The site on this GIY-YIG domain-containing protein from Pseudomonadota poses a mixed chemical problem: a leucine and a tryptophan lie among charged and polar side chains, so a binder has to cover greasy surface while accommodating groups that normally face water. The binder here is a helical minibinder of 91 residues.

Target sequence: MSSWYVYIVRCADHSLYTGIAKSVDLRVAQHNDGGRTAARYTRSRGPVRLVYQERFDSRSAAARREASIKRLNKASKERLVMGAGAGGCRE

Starting binder: SQEERDLKIISGQMKTFKARYADFKAAIAGPATKKRLAQAIQVVEDEKNDLYELISELNASTSPAKRKDLRKRIRDAVPDLIDLMAYVARQ

Structure prediction before any mutation:
């Protein structure tokens, strides 16, 4: 697998969590595990659902995008999630 | 210095990672387990390879800004990969 993804999940408390992964499906399943293997942020805010995904040819490109998204204010991040509906799950 | 503190933390994290990776390899050693979890195991191996590439990149970089970014990425990546290994191993 040569692709890396930036993804955003919606948590049960309506907050957004941004990450990168080689497999978004596996990472979302891990977030929803509810045990010690769930990410610390999402462990108490589960279940989560995938709301945004964007494919990159390299981890460095995905990481730069992740950092950019994390700097957005809440309104801009919500627009990204909503406005990219048709393209939000790129592979 | 901040870099010396970060490198000490990373060294400890990598010691832990290597122990957890050995546990992971033992847990998934069975042929049936390897077949059943093949894709998830490959994701772990790909993320492990990426982690070592980050470390190699840090060792080769002389830019203070790039070195700081790489140290942050490594510090974030190690615990996440440890948690992923634990998750996959109990599937």
């Amino acid at each position: 697998m040569s692709s890396w993804y930036v993804y955003i999940v919606r948590c049960a408390d309506h907050s957004l969590y941004t990450g990168i992964a080689k497999s978004v499906d596996l990472r979302v399943a891990q977030h929803n595990d509810g045990g010690r293997t769930a990410a610390r942020y999402t462990r108490s805010r589960g279940p989560v659902r995938l709301v945004y995904q964007e494919r990159f040819d390299s981890r460095s490109a995905a990481a730069r995008r992740e950092a950019s998204i994390k700097r957005l204010n809440k309104a801009s991040k919500e627009r990204l999630v909503m406005g990219a509906g048709a393209g939000g799950c790129r592979e | 210095s901040q870099e010396e503190r970060d490198l000490k933390i990373i060294s400890g994290q990598m010691k832990t990672f290597k122990a957890r990776y050995a546990d992971f390899k033992a847990a998934i050693a069975g042929p049936a387990t390897k077949k059943r979890l093949a894709q998830a195991i490959q994701v772990v191996e790909d993320e492990k390879n990426d982690l070592y590439e980050l470390i190699s990149e840090l060792n080769a970089s002389t830019s203070p800004a790039k070195r700081k970014d790489l140290r942050k990425r490594i510090r974030d990546a190690v615990p996440d990969l440890i948690d992923l290994m634990a998750y996959v191993a109990r599937q």

All structures and binding outcomes below are computed predictions, with no measurements behind them. Each round alters the baseline, meaning the best design so far. Residues belong to the binder unless marked as the target's.

## Round 1: D76E

Problem: D76, on helix 3, has no steady contact with the target. What does lengthening it with D76E do?

Solution: Predicted binding is about the same, and the starting design remains the baseline. E76 finds no steady partner either, so the extra reach apparently goes unused in this design.

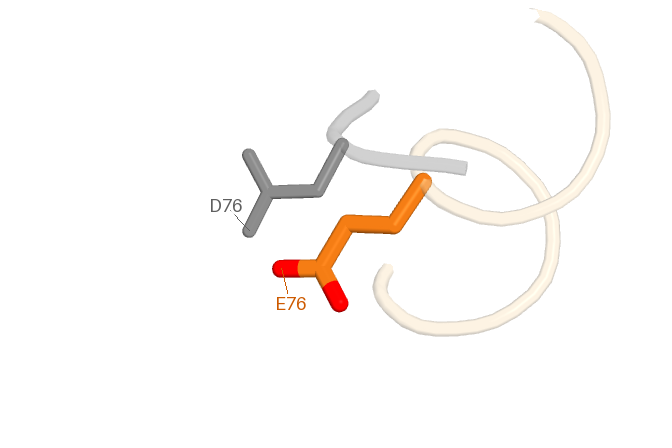
D76E, with the old side chain in gray and the new in orange; target residues, blue in other close-ups, are too distant to be drawn. In every panel, a dashed line is a polar contact in that particular model; only those that persist from model to model count as bonds in the text.

## Round 2: D83S

Problem: D83, on helix 3, rests against target T37. How does the smaller, uncharged side chain of D83S fare?

Solution: Predicted binding hardly moves, and the change is set aside. Serine still touches target T37, which suggests that this contact does not need a negative charge.

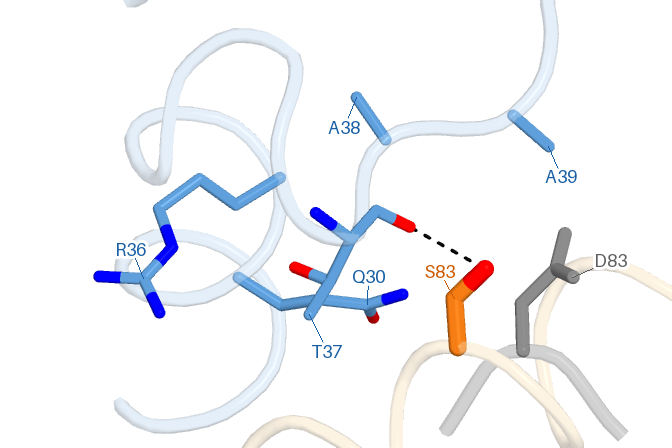
D83S with target Q30, R36, T37, A38 and A39.

## Round 3: V43K

Problem: V43, on helix 2, lies against target S23 and L26. What follows from V43K?

Solution: Predicted binding is much weaker, so valine stays. The variant cannot be placed on the target with confidence. A long, charged lysine probably suits the greasy target L26 far less well than a compact valine does.

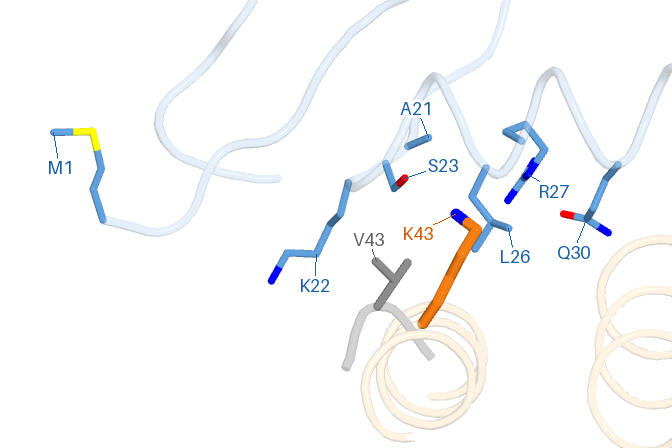
V43K among target residues including K22, S23, L26 and R27.

## Round 4: E47K

Problem: E47, on helix 2, touches target W4 and K22 and forms a salt bridge with target R27. What happens when E47K reverses its charge?

Solution: The result is much weaker predicted binding, and the change is dropped. No reliable bound arrangement emerges. The likely cause is repulsion, since lysine would bring a positive charge close to target K22 and R27.

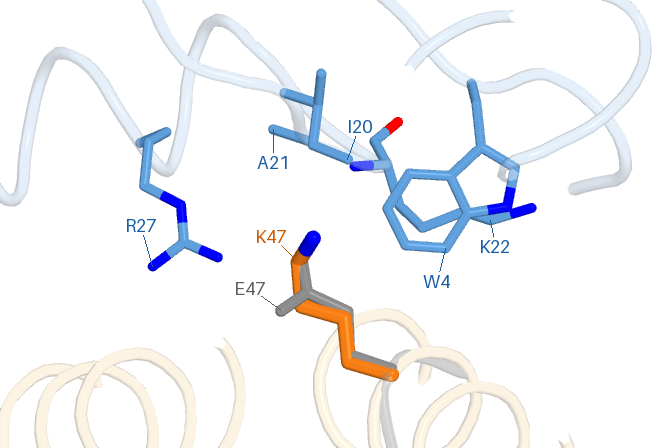
E47K laid onto the earlier design's pose, with target W4, K22 and R27 among the residues drawn.

## Round 5: Y87F

Problem: Y87, on helix 3, lies across target L26, A29, Q30, D33 and T37. Does removing its hydroxyl with Y87F matter?

Solution: Predicted binding is essentially unchanged, and the baseline keeps tyrosine. Phenylalanine covers the same target residues, so the ring seems to do the packing.

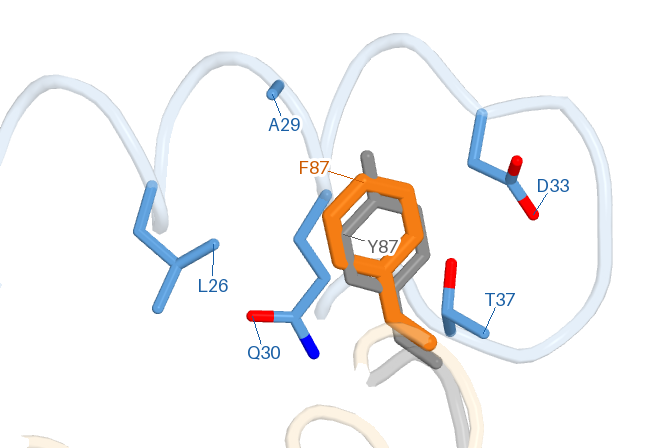
Y87F with target L26, A29, Q30, D33 and T37.

## Round 6: V43A+D50H+L84E

Problem: On helix 2, V43 touches target S23 and L26, and D50 touches target W4. On helix 3, L84 also meets target L26. What does V43A+D50H+L84E do?

Solution: Predicted binding becomes much weaker, and none of the changes is kept. The model gives no trustworthy placement from which to read contacts. Shrinking valine and replacing leucine with an acid could strip the nonpolar cover from target L26, but histidine may also contribute, and the effects cannot be separated.

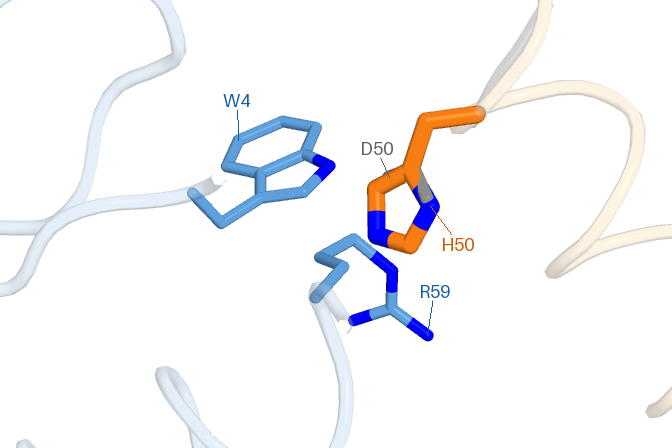
D50H laid onto the earlier design's pose, with target W4 and R59.

## Round 7: A86E

Problem: A86, on helix 3, only grazes target T37. What comes of the longer, acidic side chain in A86E?

Solution: Predicted binding holds steady, as does the baseline. Glutamate also just brushes target T37, as might be expected at the rim of an interface.

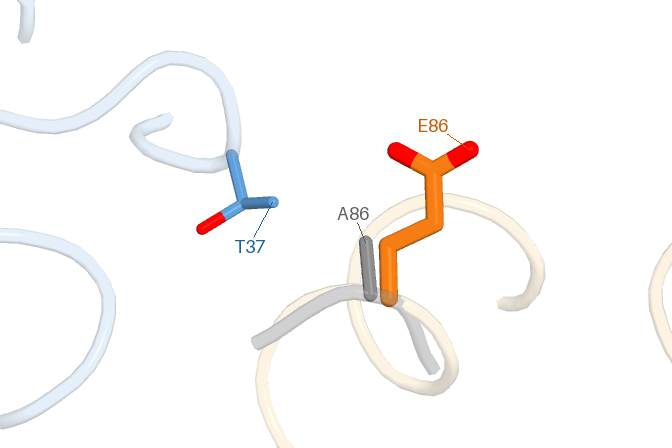
A86E beside target T37.

## Round 8: A40I

Problem: A40, on helix 2, sits against target L26. How does adding nonpolar bulk with A40I affect the design?

Solution: There is little difference in predicted binding, so alanine stays. Isoleucine meets target L26 and gains no other partner. The position appears to have room for bulk without rewarding it.

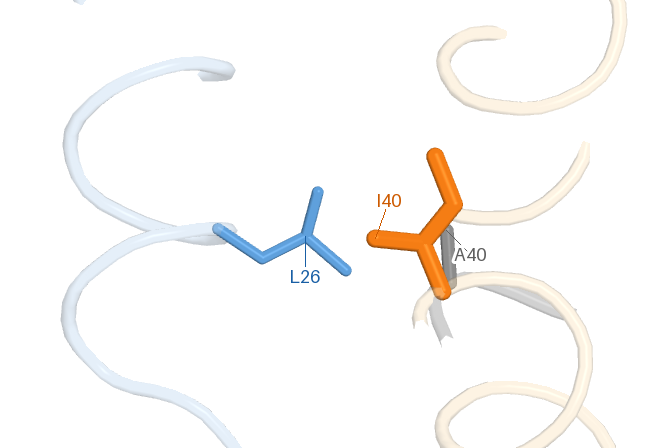
A40I beside target L26.

## Round 9: A86D

Problem: A86 makes only glancing contact with target T37 from helix 3. What does a shorter acid, A86D, do here?

Solution: Predicted binding stays level, and the change is not adopted. Aspartate scarcely reaches target T37, so neither acid seems to find anything useful from this position.

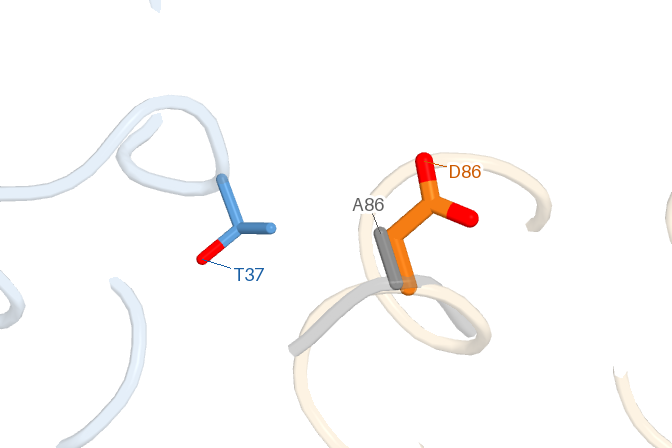
A86D beside target T37.

## Round 10: D83Y

Problem: D83 leans on target T37 from helix 3. What if D83Y puts an aromatic ring there?

Solution: Predicted binding is much as before, and aspartate remains. Tyrosine keeps the contact with target T37. With aspartate, serine and tyrosine performing alike, this spot appears indifferent to size and charge.

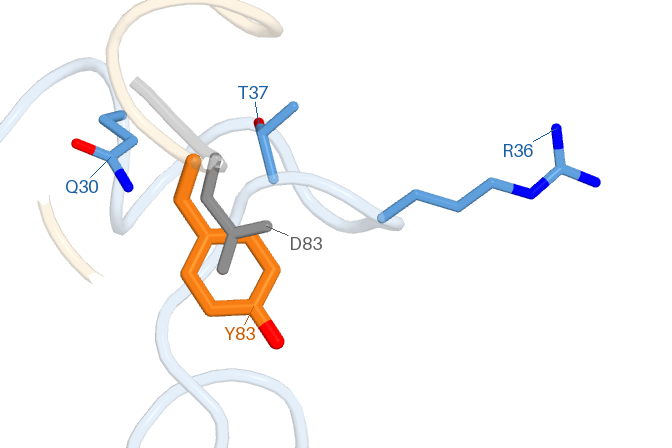
D83Y with target Q30, R36 and T37.

## Round 11: D46W

Problem: D46, on helix 2, lies against target K22. How does D46W fare?

Solution: Predicted binding is weaker, and the change is discarded. The variant's placement is too uncertain for contacts to explain why. Tryptophan may be too bulky here, or an acid near the target lysine may have been helping.

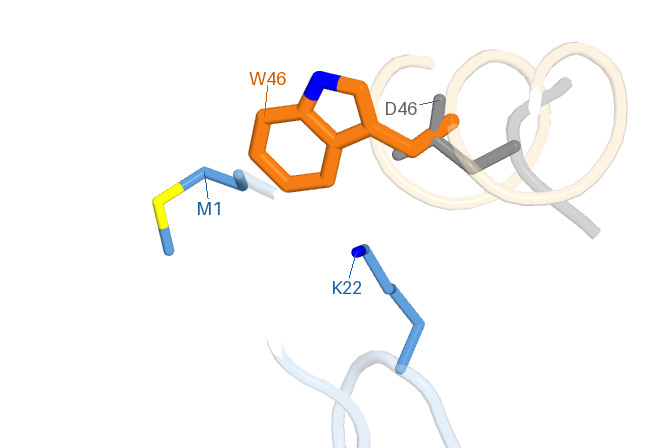
D46W with target M1 and K22.

## Round 12: S61T+Y87F+R90N

Problem: S61 sits in a loop with no steady target contact. On helix 3, Y87 covers target L26, A29, Q30, D33 and T37, while R90 forms a salt bridge with target D33. What is the effect of S61T+Y87F+R90N?

Solution: Predicted binding is about the same, so the starting design is still the baseline. T61 has no steady partner, F87 keeps the ring's contacts, and N90 loses the salt bridge. That bridge may be worth little, as is common for charge pairs exposed to water, although the other changes could mask a cost.

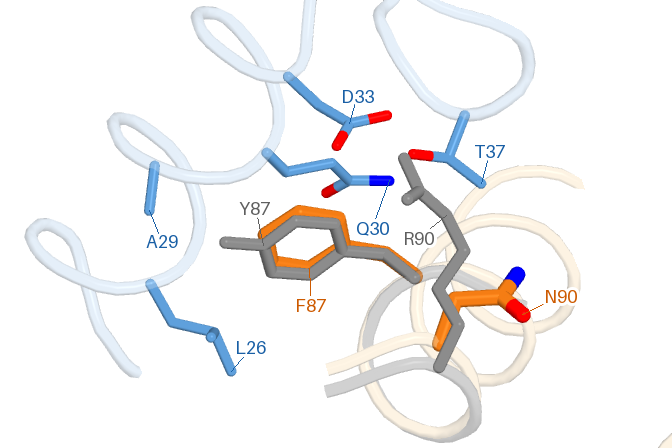
Y87F+R90N with target L26, A29, Q30, D33 and T37.

## Round 13: E47Y

Problem: E47, on helix 2, pairs with the charge of target R27 and touches target W4 and K22. What does E47Y bring?

Solution: Predicted binding is stronger, and E47Y enters the baseline. Tyrosine lies against target W4 and K22, while D80 takes over the salt bridge to target R27 and V43 gains contact with target K22. Some packing is lost: D46 with target K22, D50 with target W4, and Y87 with target L26.

A neutral ring plausibly suits the target's tryptophan and the hydrocarbon stem of its lysine, without the repulsion suspected for E47K. The shifts elsewhere may also contribute.

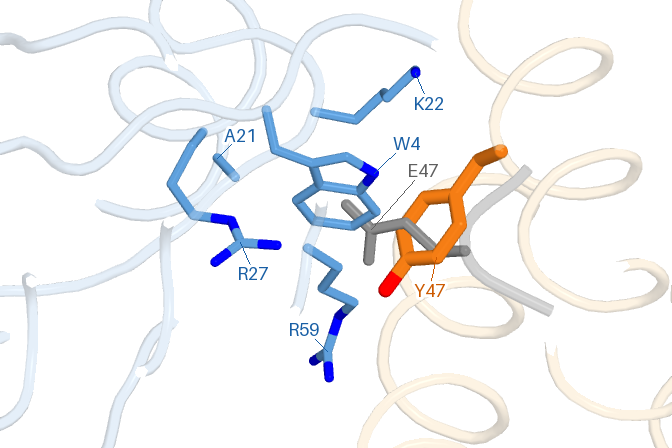
E47Y with target W4, A21, K22, R27 and R59.

## Round 14: R73L

Problem: R73, on helix 3, touches and hydrogen-bonds to target S60, and lies near the similarly charged target R59. What happens with R73L?

Solution: Predicted binding is much stronger, and R73L joins E47Y in the baseline. Leucine still rests on target S60, without the hydrogen bond. Target R59 now gains a hydrogen bond with Y47 and packing with A77. Removing the positive charge probably relieves repulsion and lets that target arginine settle against the binder.

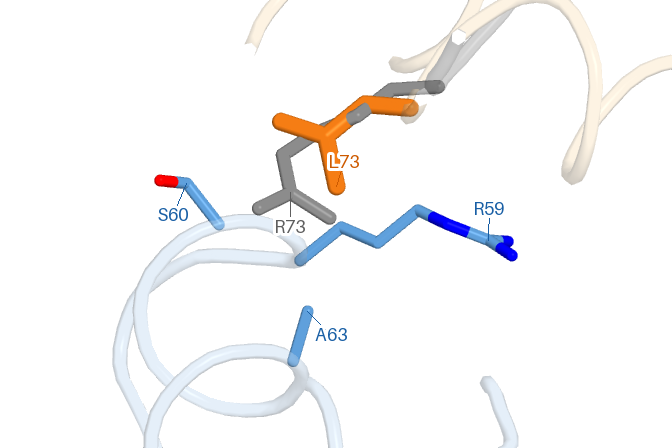
R73L with target R59, S60 and A63.

## Round 15: Y87F

Problem: In this baseline, Y87 on helix 3 touches target A29, Q30, D33 and T37. How does Y87F behave now?

Solution: Predicted binding shows no clear shift, and the change is left out. Phenylalanine loses target T37 but keeps the rest, again suggesting that the hydroxyl adds little.

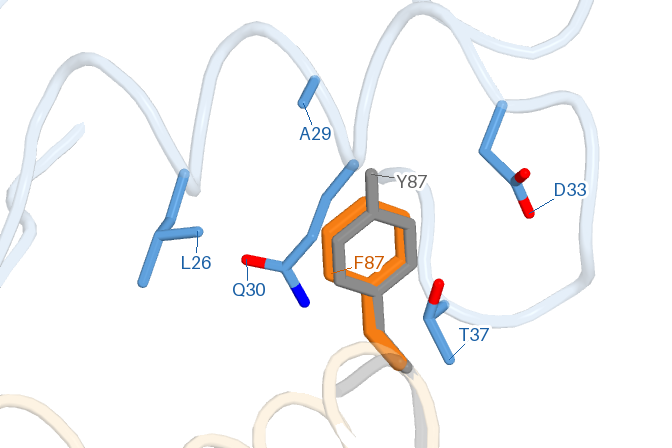
Y87F near target L26, A29, Q30, D33 and T37.

## Round 16: S1N

Problem: S1, in the loop that begins the binder, has no steady target contact. Does S1N make a difference?

Solution: Predicted binding is effectively the same, and serine stays. Asparagine does not engage the target either, presumably because this end lies away from the interface.

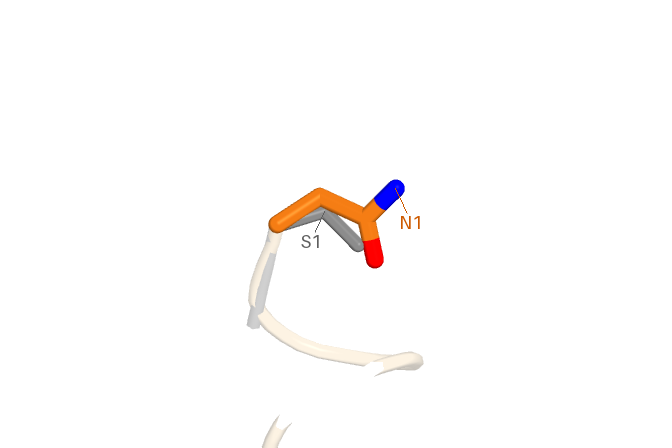
S1N, with no target residue near enough to be drawn.

## Round 17: L73Q+D76E+Y87F

Problem: Along helix 3, L73 rests on target S60, D76 grazes target R59, and Y87 covers target A29, Q30, D33 and T37. What does L73Q+D76E+Y87F do?

Solution: Together the changes give stronger predicted binding, and all three are carried forward. Q73 touches target S60 and hydrogen-bonds to target R59 and S60, while E76 forms a salt bridge with target R59. F87 keeps target A29, Q30 and D33. Target R59 gives up its hydrogen bond with Y47 and its packing with A77.

Y87F alone is neutral on the same baseline, so the polar contacts around target R59 are the likelier source of the gain, though neither L73Q nor D76E can be credited separately. Glutamine, like leucine, avoids a positive charge. D76E may have done nothing in round 1 because E47 and R73 gave it different surroundings.

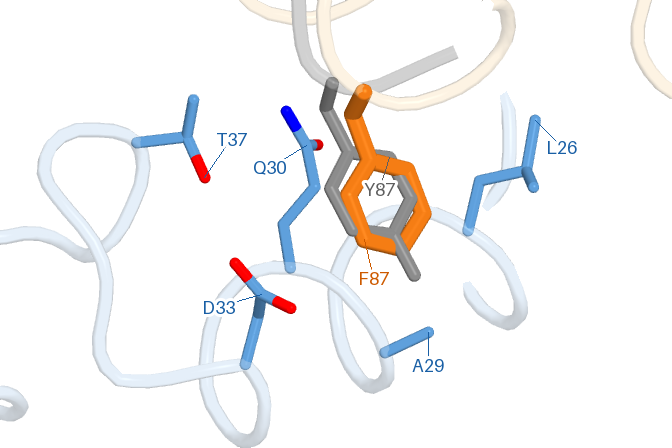
The Y87F change, with target L26, A29, Q30, D33 and T37.

## Round 18: D83S

Problem: D83, on helix 3, still sits against target T37. How does D83S fare on this baseline?

Solution: Predicted binding is little altered, so aspartate is retained. Serine trades the contact with target T37 for a hydrogen bond to target Q30, apparently an even exchange.

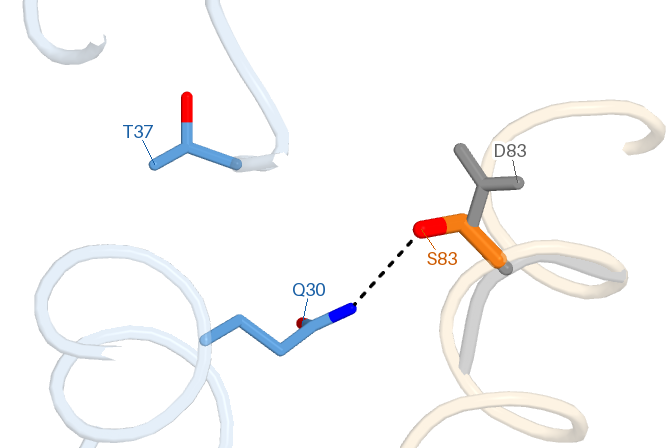
D83S with target Q30 and T37.

## Round 19: D50F

Problem: D50, on helix 2, now hydrogen-bonds to target S2 and W4 and forms a salt bridge with target K22. What results from D50F?

Solution: Predicted binding is much weaker, and the baseline keeps aspartate. Phenylalanine lies against target W4 and R59 but can make none of those polar bonds. Q73 also loses its hydrogen bond to target R59 and its packing with target S60. The ring probably both removes a useful anchor and disturbs the neighbouring contacts.

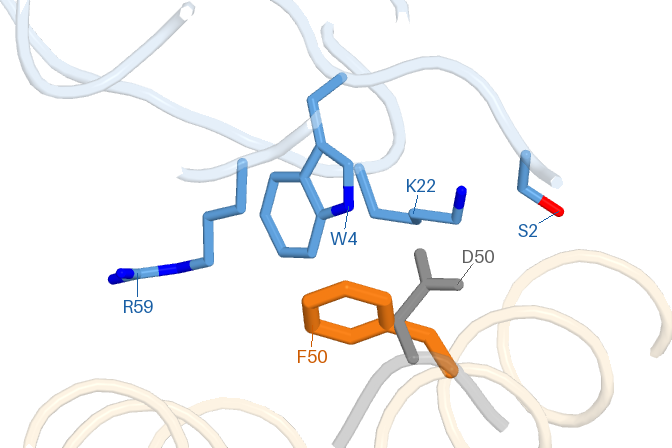
D50F with target S2, W4, K22 and R59.

## The resulting design

The best design overall carries E47Y+R73Q+D76E+Y87F relative to the start. Its predicted binding is much stronger, and its interface is modelled with confidence.

Final binder: SQEERDLKIISGQMKTFKARYADFKAAIAGPATKKRLAQAIQVVEDYKNDLYELISELNASTSPAKRKDLRKQIREAVPDLIDLMAFVARQ

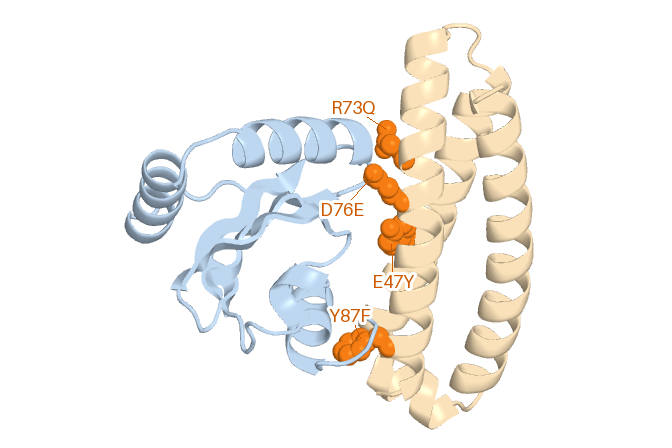
The whole final complex, with the target in pale blue, the binder in pale orange and the side chains that differ from the start as orange spheres.

## What this target wants

The predictions favor nonpolar cover for target L26, supplied by A40, V43 and L84, and an aromatic ring at binder position 47 against target W4 and K22. Next to that ring they favor aspartate over phenylalanine at position 50, where it bonds to target S2, W4 and K22. Near target R59 and S60, they favor an uncharged residue at position 73, with Q73 alongside E76 the best combination tried. D80 adds an acid opposite target R27.

Either tyrosine or phenylalanine serves at binder position 87, over target A29, Q30 and D33. Positions 40, 83 and 86 accept the substitutions tried, and the salt bridge from R90 to target D33 appears dispensable.

The predictions disfavor positive charge at binder positions 43, 47 and 73, and bulky rings at 46 and 50. Shrinking V43 while making L84 acidic is also suspect, though it is tested only together with D50H.